Engineer: The target is 2-hydroxy-3-oxopropionate reductase from Rhodobacterales.

Target sequence: MNFITFLGIGKMGLPMANNLANAGYKVTCWNRTPAKLKHLPPVLAGNSDLNTAISGADIVISMLSDGSATKEVISRLSDTSLSSVKTWIEMASVLPQEAIDQASYLKKNSIEYLDSPVSGGTVAAKNGNLAIMVGGEENIFHKTKEIFYPLGRPVLVGPIGTGQLAKLANQAIVGITIGAVAEAVLLLERGGADVDAVRDALSGGFADSTILQQHGARMSKRNFEPGGSVKTQLKDLKNIQKVAKMLDLDLPMLNDVTKRYLTLADNSQNLEKDHSALFIELLKRNKIKD

Starting minibinder: SSAVELTDEELLANLVKDLSFTVEDVEAEGGNASPERLARARLLIERAEAVIERMRERGEDGTPEAKSLRRKFARLQRRFAVVEKMNS

Modelled complex:
């Protein structure tokens, strides 16, 4: 498995493709916006013709904007262009059912499938340190796992679609923990405690988390310059609710946090703020003016 | 942005990390390692050696980080040599 076609070279896809090429794979990039192919690193090839870009690949990796984008791309591929492809690796965040549907469609061409969404952002993508949650068949994972090594650390978490489910569970914890940390920070401020000192005292304990330390600090300083945006957080929370409904689950803390993010988003100025800006909703709820 | 530009030290770190995973896989297979994985490990060693030589030519090999990476690489090479002999 030496020839990789990489679909989608945005902020995450480009450093990922670069790392595969630097590790010795032959990588051809495709992008919906052909202009992004103009200034590729020399180790990457580019092709704006989708069927030509995929022709001759052993592996296709998709890192497109969403499941609809990938579905549209797959629908444009001929049987001839797909004839060499052995495995399709979906690394974008899509819904679990979308991953299952992609796999079912590609199986018509005898193409194996791994849903493999990532966590760590663009820094981890550049450094090859992504957390990679893989859904698929165990034998296909073991035959393919070296492809992931330039990108990060892969962990097989279950059958097709469960990589996407694991990503959603990650986002559920992130959203709820931001809500919990916001309430703790406000309680401490209004009670007269030194919030920074309390965060230090909690370090290493059961209440500690990266979110307490980083997002709690942002809340105390009222610094909501974006890392992960409110807009993206709200999209993820809504996706979790869709999956919960399909599984006949009621997730009360997730539902409450989602409602609070919706209230925050009523002011469109908040959509581009860091997702720790949920603290603003809490201040407004308590009629606290800064 | 320099989102994809790696220094040689960063590139070496990525190659050593990849090699570490690959050597672990080959070790787990013992005397039955796949020829493709053995070839993969050899390729990673060759690429890392090229980066190390480039860093040495440029005087970039003396940082604490570069020295640490070269030590890790040397250990991985010795580990791979053992498993390669088991498969020869």
């Amino acid at each position: 498995m030496n020839f990789i076609t990489f679909l989608g070279i945005g902020k995450m896809g480009l450093p990922m493709a670069n790392n595969l090429a630097n590790a010795g794979y032959k990588v051809t990039c495709w992008n919906r916006t052909p202009a992004k192919l103009k200034h590729l690193p020399p180790v990457l090839a580019g092709n704006s013709d989708l069927n030509t870009a995929i022709s001759g690949a052993d592996i296709v990796i998709s890192m497109l904007s969403d499941g609809s984008a990938t579905k549209e791309v797959i629908s444009r591929l001929s049987d001839t262009s797909l004839s060499s492809v052995k495995t399709w690796i979906e690394m974008a965040s899509v819904l679990p059912q979308e991953a299952i549907d992609q796999a079912s469609y590609l199986k018509k061409n005898s193409i194996e499938y791994l849903d493999s969404p990532v966590s760590g952002g663009t820094v981890a993508a550049k450094n090859g340190n992504l957390a990679i949650m893989v859904g698929g068949e165990e034998n296909i994972f073991h035959k393919t796992k070296e492809i992931f090594y330039p990108l990060g650390r892969p962990v097989l978490v279950g059958p097709i679609g469960t990589g996407q489910l694991a990503k959603l569970a990650n986002q559920a914890i992130v959203g709820i923990t931001i809500g919990a940390v916001a309430e703790a920070v406000l309680l401490l401020e209004r009670g007269g405690a030194d919030v920074d000192a309390v965060r230090d005292a909690l370090s290493g304990g059961f209440a500690d988390s990266t979110i307490l330390q980083q997002h709690g600090a942002r809340m105390s300083k009222r610094n909501f310059e974006p890392g992960g945006s409110v807009k993206t957080q709200l999209k993820d929370l809504k996706n979790i609710q869709k999956v919960a409904k399909m599984l006949d689950l009621d997730l009360p803390m997730l539902n409450d946090v989602t409602k609070r993010y919706l209230t925050l988003a009523d002011n469109s100025q908040n959509l581009e703020k860091d997702h720790s800006a949920l603290f603003i909703e809490l201040l407004k709820r308590n009629k606290i003016k800064d | 942005s320099s989102a994809v530009e790696l220094t040689d030290e960063e590139l070496l770190a990525n190659l050593v990390k990849d090699l570490s995973f690959t050597v672990e896989d080959v070790e787990a297979e013992g005397g039955n390692a796949s020829p493709e994985r053995l070839a993969r490990a050899r390729l990673l060693i060759e690429r890392a050696e090229a980066v190390i030589e480039r860093m040495r030519e440029r005087g970039e090999d003396g940082t604490p980080e570069a020295k640490s990476l070269r030590r890790k690489f040397a250990r991985l090479q010795r580990r791979f040599a053992v498993v390669e002999k088991m498969n020869s």

Analyst: Every structure and binding effect discussed here is a computed prediction, not a measurement.

Engineer: What does A3F do to the binder?

Analyst: Predicted binding is reduced. This loop alanine only grazes target P15 and K126, while phenylalanine lies against L14, P15, N18 and P41. The added contacts don't explain the loss. The starting design remains the parent sequence.

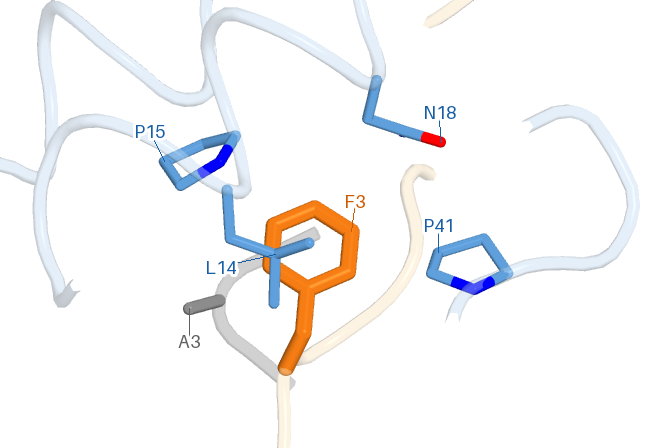
A3F beside target L14, P15, N18 and P41, with the old side chain gray, the new orange and target residues blue. These views use one predicted model apiece and draw its polar contacts as dashes; only those that persist from model to model count as bonds in the text.

Engineer: And F21R with R40Y?

Analyst: The modelled interaction gets much weaker. In binder helix 1, F21 rests against target Y149 and R153. In helix 2, R40 hydrogen-bonds to the target's A23 backbone and touches Y25. This design cannot be placed reliably, so its contacts are unknown.

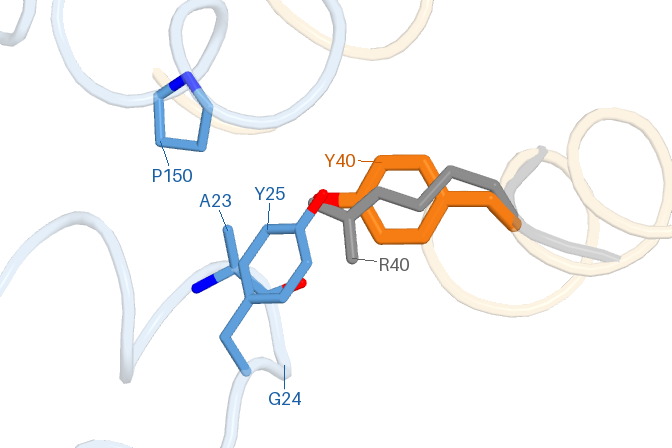
R40Y laid onto the parent's pose, near target A23, Y25 and P150.

Engineer: What about R37Q and L44I, both in helix 2?

Analyst: That is expected to be a much weaker binder, with no dependable pose. Binder R37 forms a salt bridge with target E146 and hydrogen-bonds to the H142 backbone, while L44 just brushes target A23. Glutamine removes the charge, but this pair cannot show which edit matters.

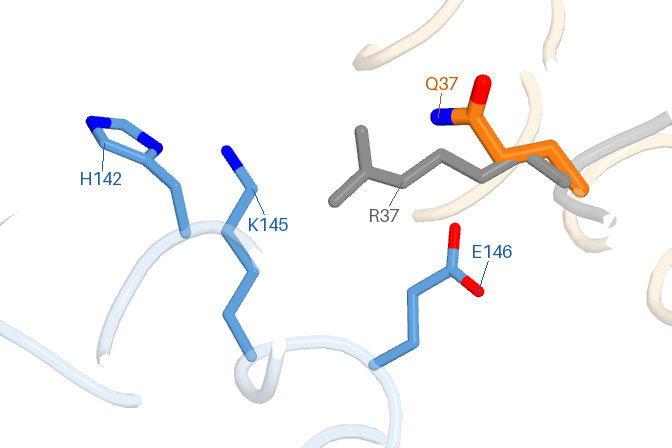
R37Q with target H142, K145 and E146.

Engineer: How does F21R fare alone?

Analyst: Predicted binding is greatly reduced, and the placement is uncertain. In this parent sequence, arginine apparently cannot make up for the aromatic ring's contact with target Y149 and R153.

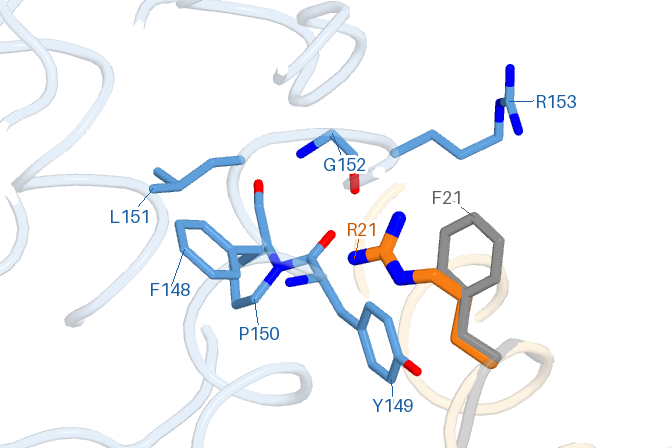
F21R overlaid on the parent's pose, near target Y149, G152 and R153.

Engineer: Suppose helix 1 takes N14E and D25N?

Analyst: The modelled interaction becomes far weaker, without a trustworthy pose. Binder N14 skims target N19 and K126 through G128, while D25 makes a salt bridge to target K145 and a hydrogen bond to Y149. Either removing that negative charge or adding one at position 14 could be responsible.

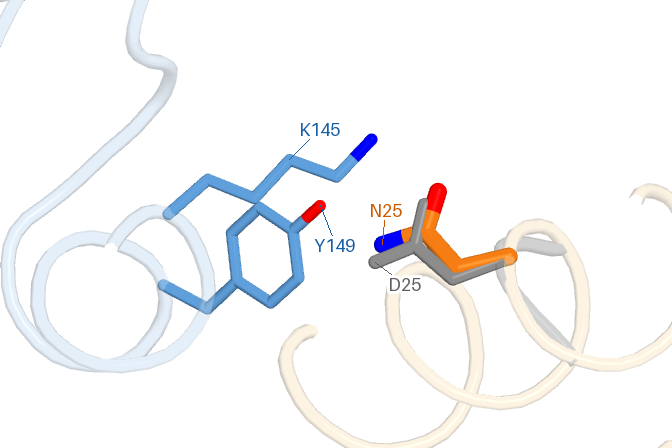
D25N laid onto the parent's pose, with target K145 and Y149.

Engineer: What happens with F21R and R40M?

Analyst: Predicted binding is sharply reduced, and no reliable pose emerges. Methionine's side chain cannot donate a hydrogen bond to target A23, but F21R alone already causes a large loss, so the effect of R40M is unclear.

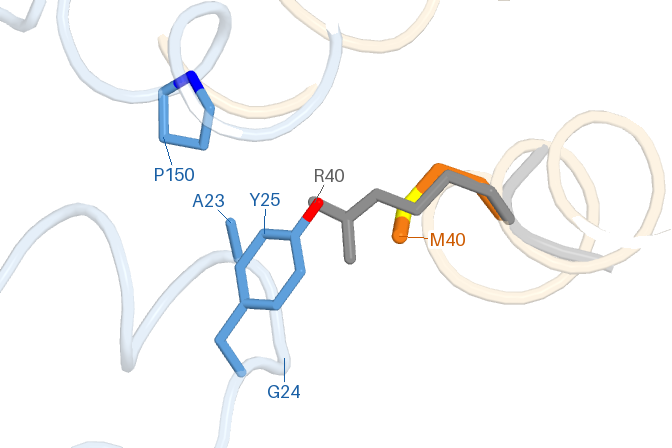
R40M overlaid on the parent's pose, near target A23, G24 and Y25.

Engineer: And R47K in helix 2?

Analyst: Predicted binding is essentially unchanged. Arginine hydrogen-bonds to the target's N22 backbone and touches A23 and G24. Lysine keeps only the A23 contact, suggesting that the hydrogen bond contributes little. The edit is not kept.

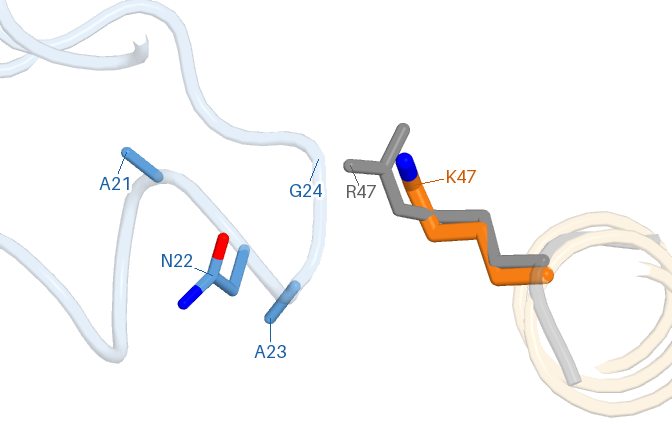
R47K beside target N22, A23 and G24.

Engineer: What do V4M and R40K do together?

Analyst: The design is expected to be a far weaker binder. Binder V4, in the loop, nestles against target L14, P15 and N18, with a backbone hydrogen bond to N18. Methionine may fit poorly there, or lysine may not reproduce R40's bond to target A23. The pose is too uncertain to tell.

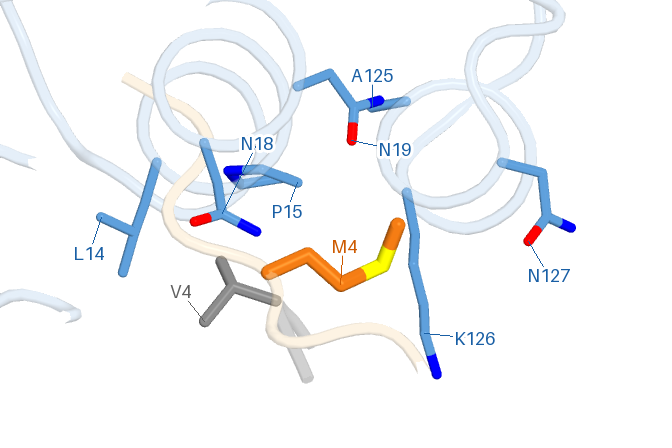
V4M laid onto the parent's pose, near target L14, P15 and N18.

Engineer: How about T22L in helix 1?

Analyst: The modelled interaction gets weaker. Threonine scarcely reaches target Y149, and leucine only grazes Y149 and E146. Elsewhere, binder R40 gains a hydrogen bond to target N2, while binder D18 loses its packing against Y149, which may account for the decline.

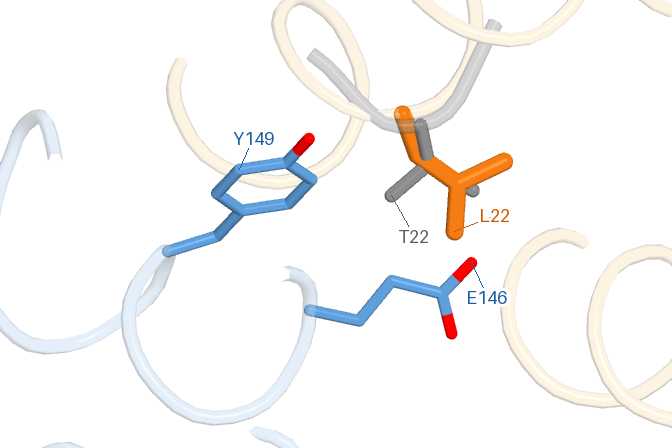
T22L with target E146 and Y149.

Engineer: What does D18V do in the same helix?

Analyst: Predicted binding is greatly improved. Both side chains sit against target Y149 and P150, so the explanation probably lies in their chemistry. Pressing aspartate against those largely nonpolar rings means stripping water from a charge, whereas valine offers a matching hydrophobic surface. This design becomes the parent sequence.

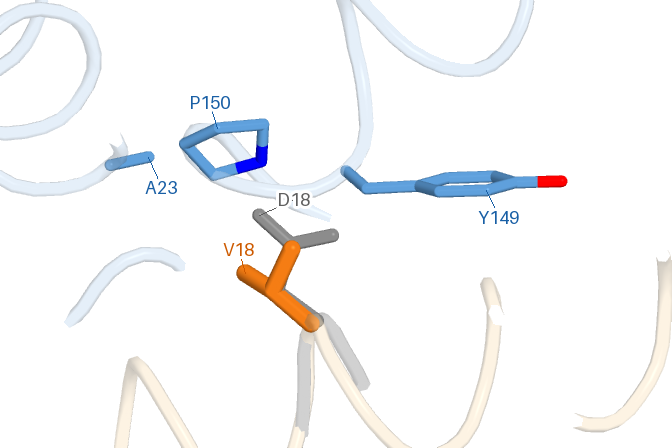
D18V beside target A23, Y149 and P150.

Engineer: On that parent, what about F21R with L44I?

Analyst: The modelled interaction gets stronger, and both edits carry forward. Where F21 touched target Y149 and R153, R21 hydrogen-bonds to the backbones of G128, Y149 and G152, lying against the latter two. Binder I44 turns a marginal contact with target A23 into packing. Binder K17 gives up its bonds to target G128 and Y149, binder N14 engages target K126 and N127, and binder V4 reaches target P41.

Since F21R alone greatly reduces predicted binding in the starting design, arginine seems to need V18, I44 or both. Neither new edit can take sole credit.

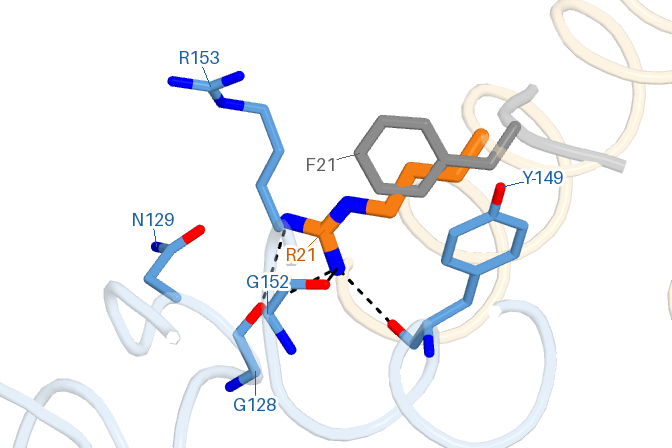
F21R with target G128, Y149, G152 and R153.

Engineer: What if R37Q and R40Y are added?

Analyst: Predicted binding is greatly reduced, leaving no credible pose. The edits remove the arginine paired with target E146 and the one bonded to the A23 backbone. A rigid tyrosine might also fit poorly beside target Y25.

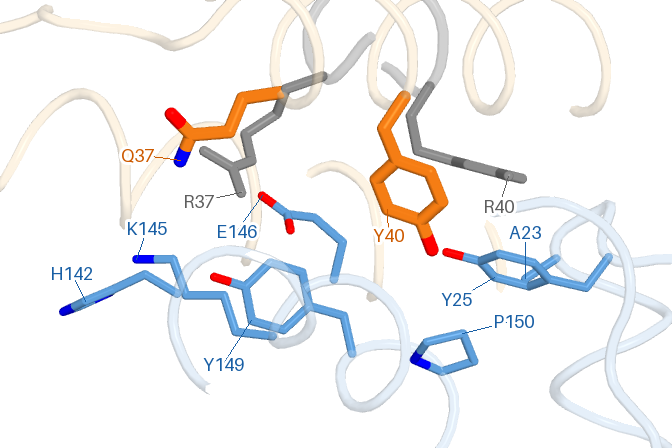
R37Q and R40Y near target A23, Y25, H142 and E146.

Engineer: And R37Q by itself?

Analyst: Predicted binding is about the same, and the parent sequence stays. Glutamine loses the bond to target H142 and trades the E146 salt bridge for a hydrogen bond. Binder D25 gains packing against target K145, while binder R21 loses its bond to G152. This points to R40Y, alone or in combination, as the cause of the preceding loss. It doesn't settle the R37Q and L44I result, which comes from a different parent.

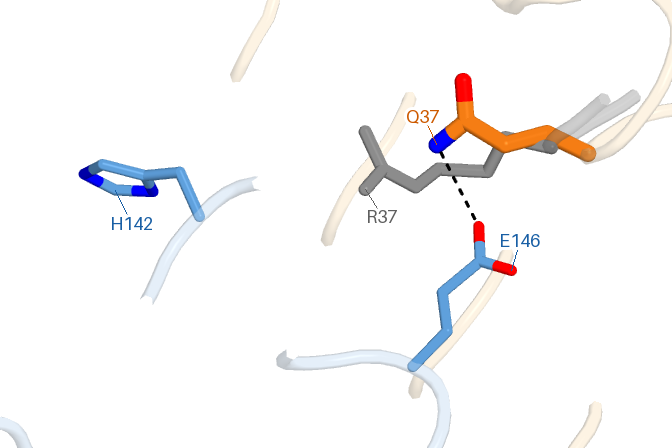
R37Q beside target H142 and E146.

Engineer: What about K17R with E46R?

Analyst: That is expected to be a much weaker binder. In helix 1, R17 keeps lysine's hydrogen bond to the target's N127 backbone but loses contact with N129. Position 46, in helix 2, has no lasting target contact either way, and binder R47 gains one with target G24. These small shifts don't explain so large a loss.

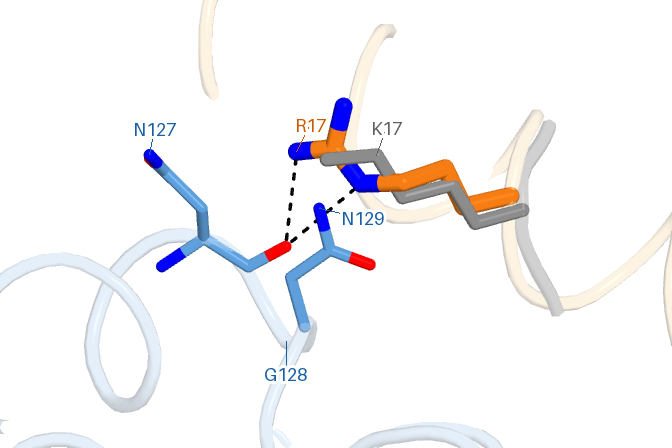
K17R with target N127, G128 and N129.

Engineer: Which design is best overall?

Analyst: The one carrying D18V, F21R and L44I. Its modelled interface is confident, and predicted binding is greatly improved over the start.

Final sequence: SSAVELTDEELLANLVKVLSRTVEDVEAEGGNASPERLARARLIIERAEAVIERMRERGEDGTPEAKSLRRKFARLQRRFAVVEKMNS

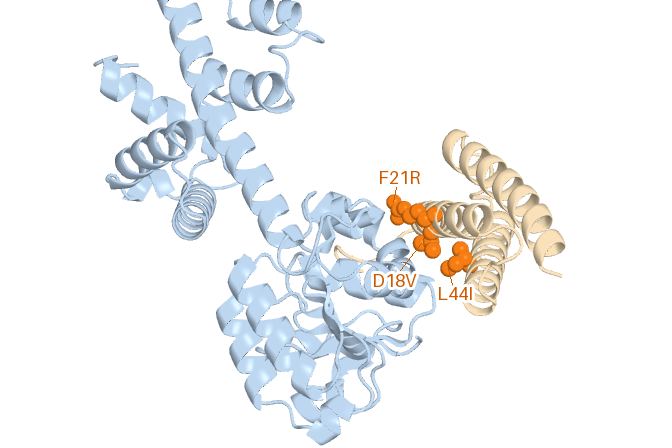
The final complex, with the target pale blue, the binder pale orange and side chains that differ from the start as orange spheres.

Engineer: So what does this target want from a binder?

Analyst: Most clearly, the predictions favor a small hydrophobic side chain, valine, over aspartate at binder position 18, against target Y149 and P150. With that present, they favor R21 bonding to the target's backbone together with I44 against A23.

They also support keeping compact V4 against target L14 and P15, acidic D25 by K145, and R40 at the A23 backbone, though those positions change only in paired edits. Binder position 37 tolerates glutamine in the final design, and 47 tolerates lysine in the starting one. The predictions disfavor the bulkier A3F and T22L, the K17R and E46R pair, and F21R without its accompanying edits.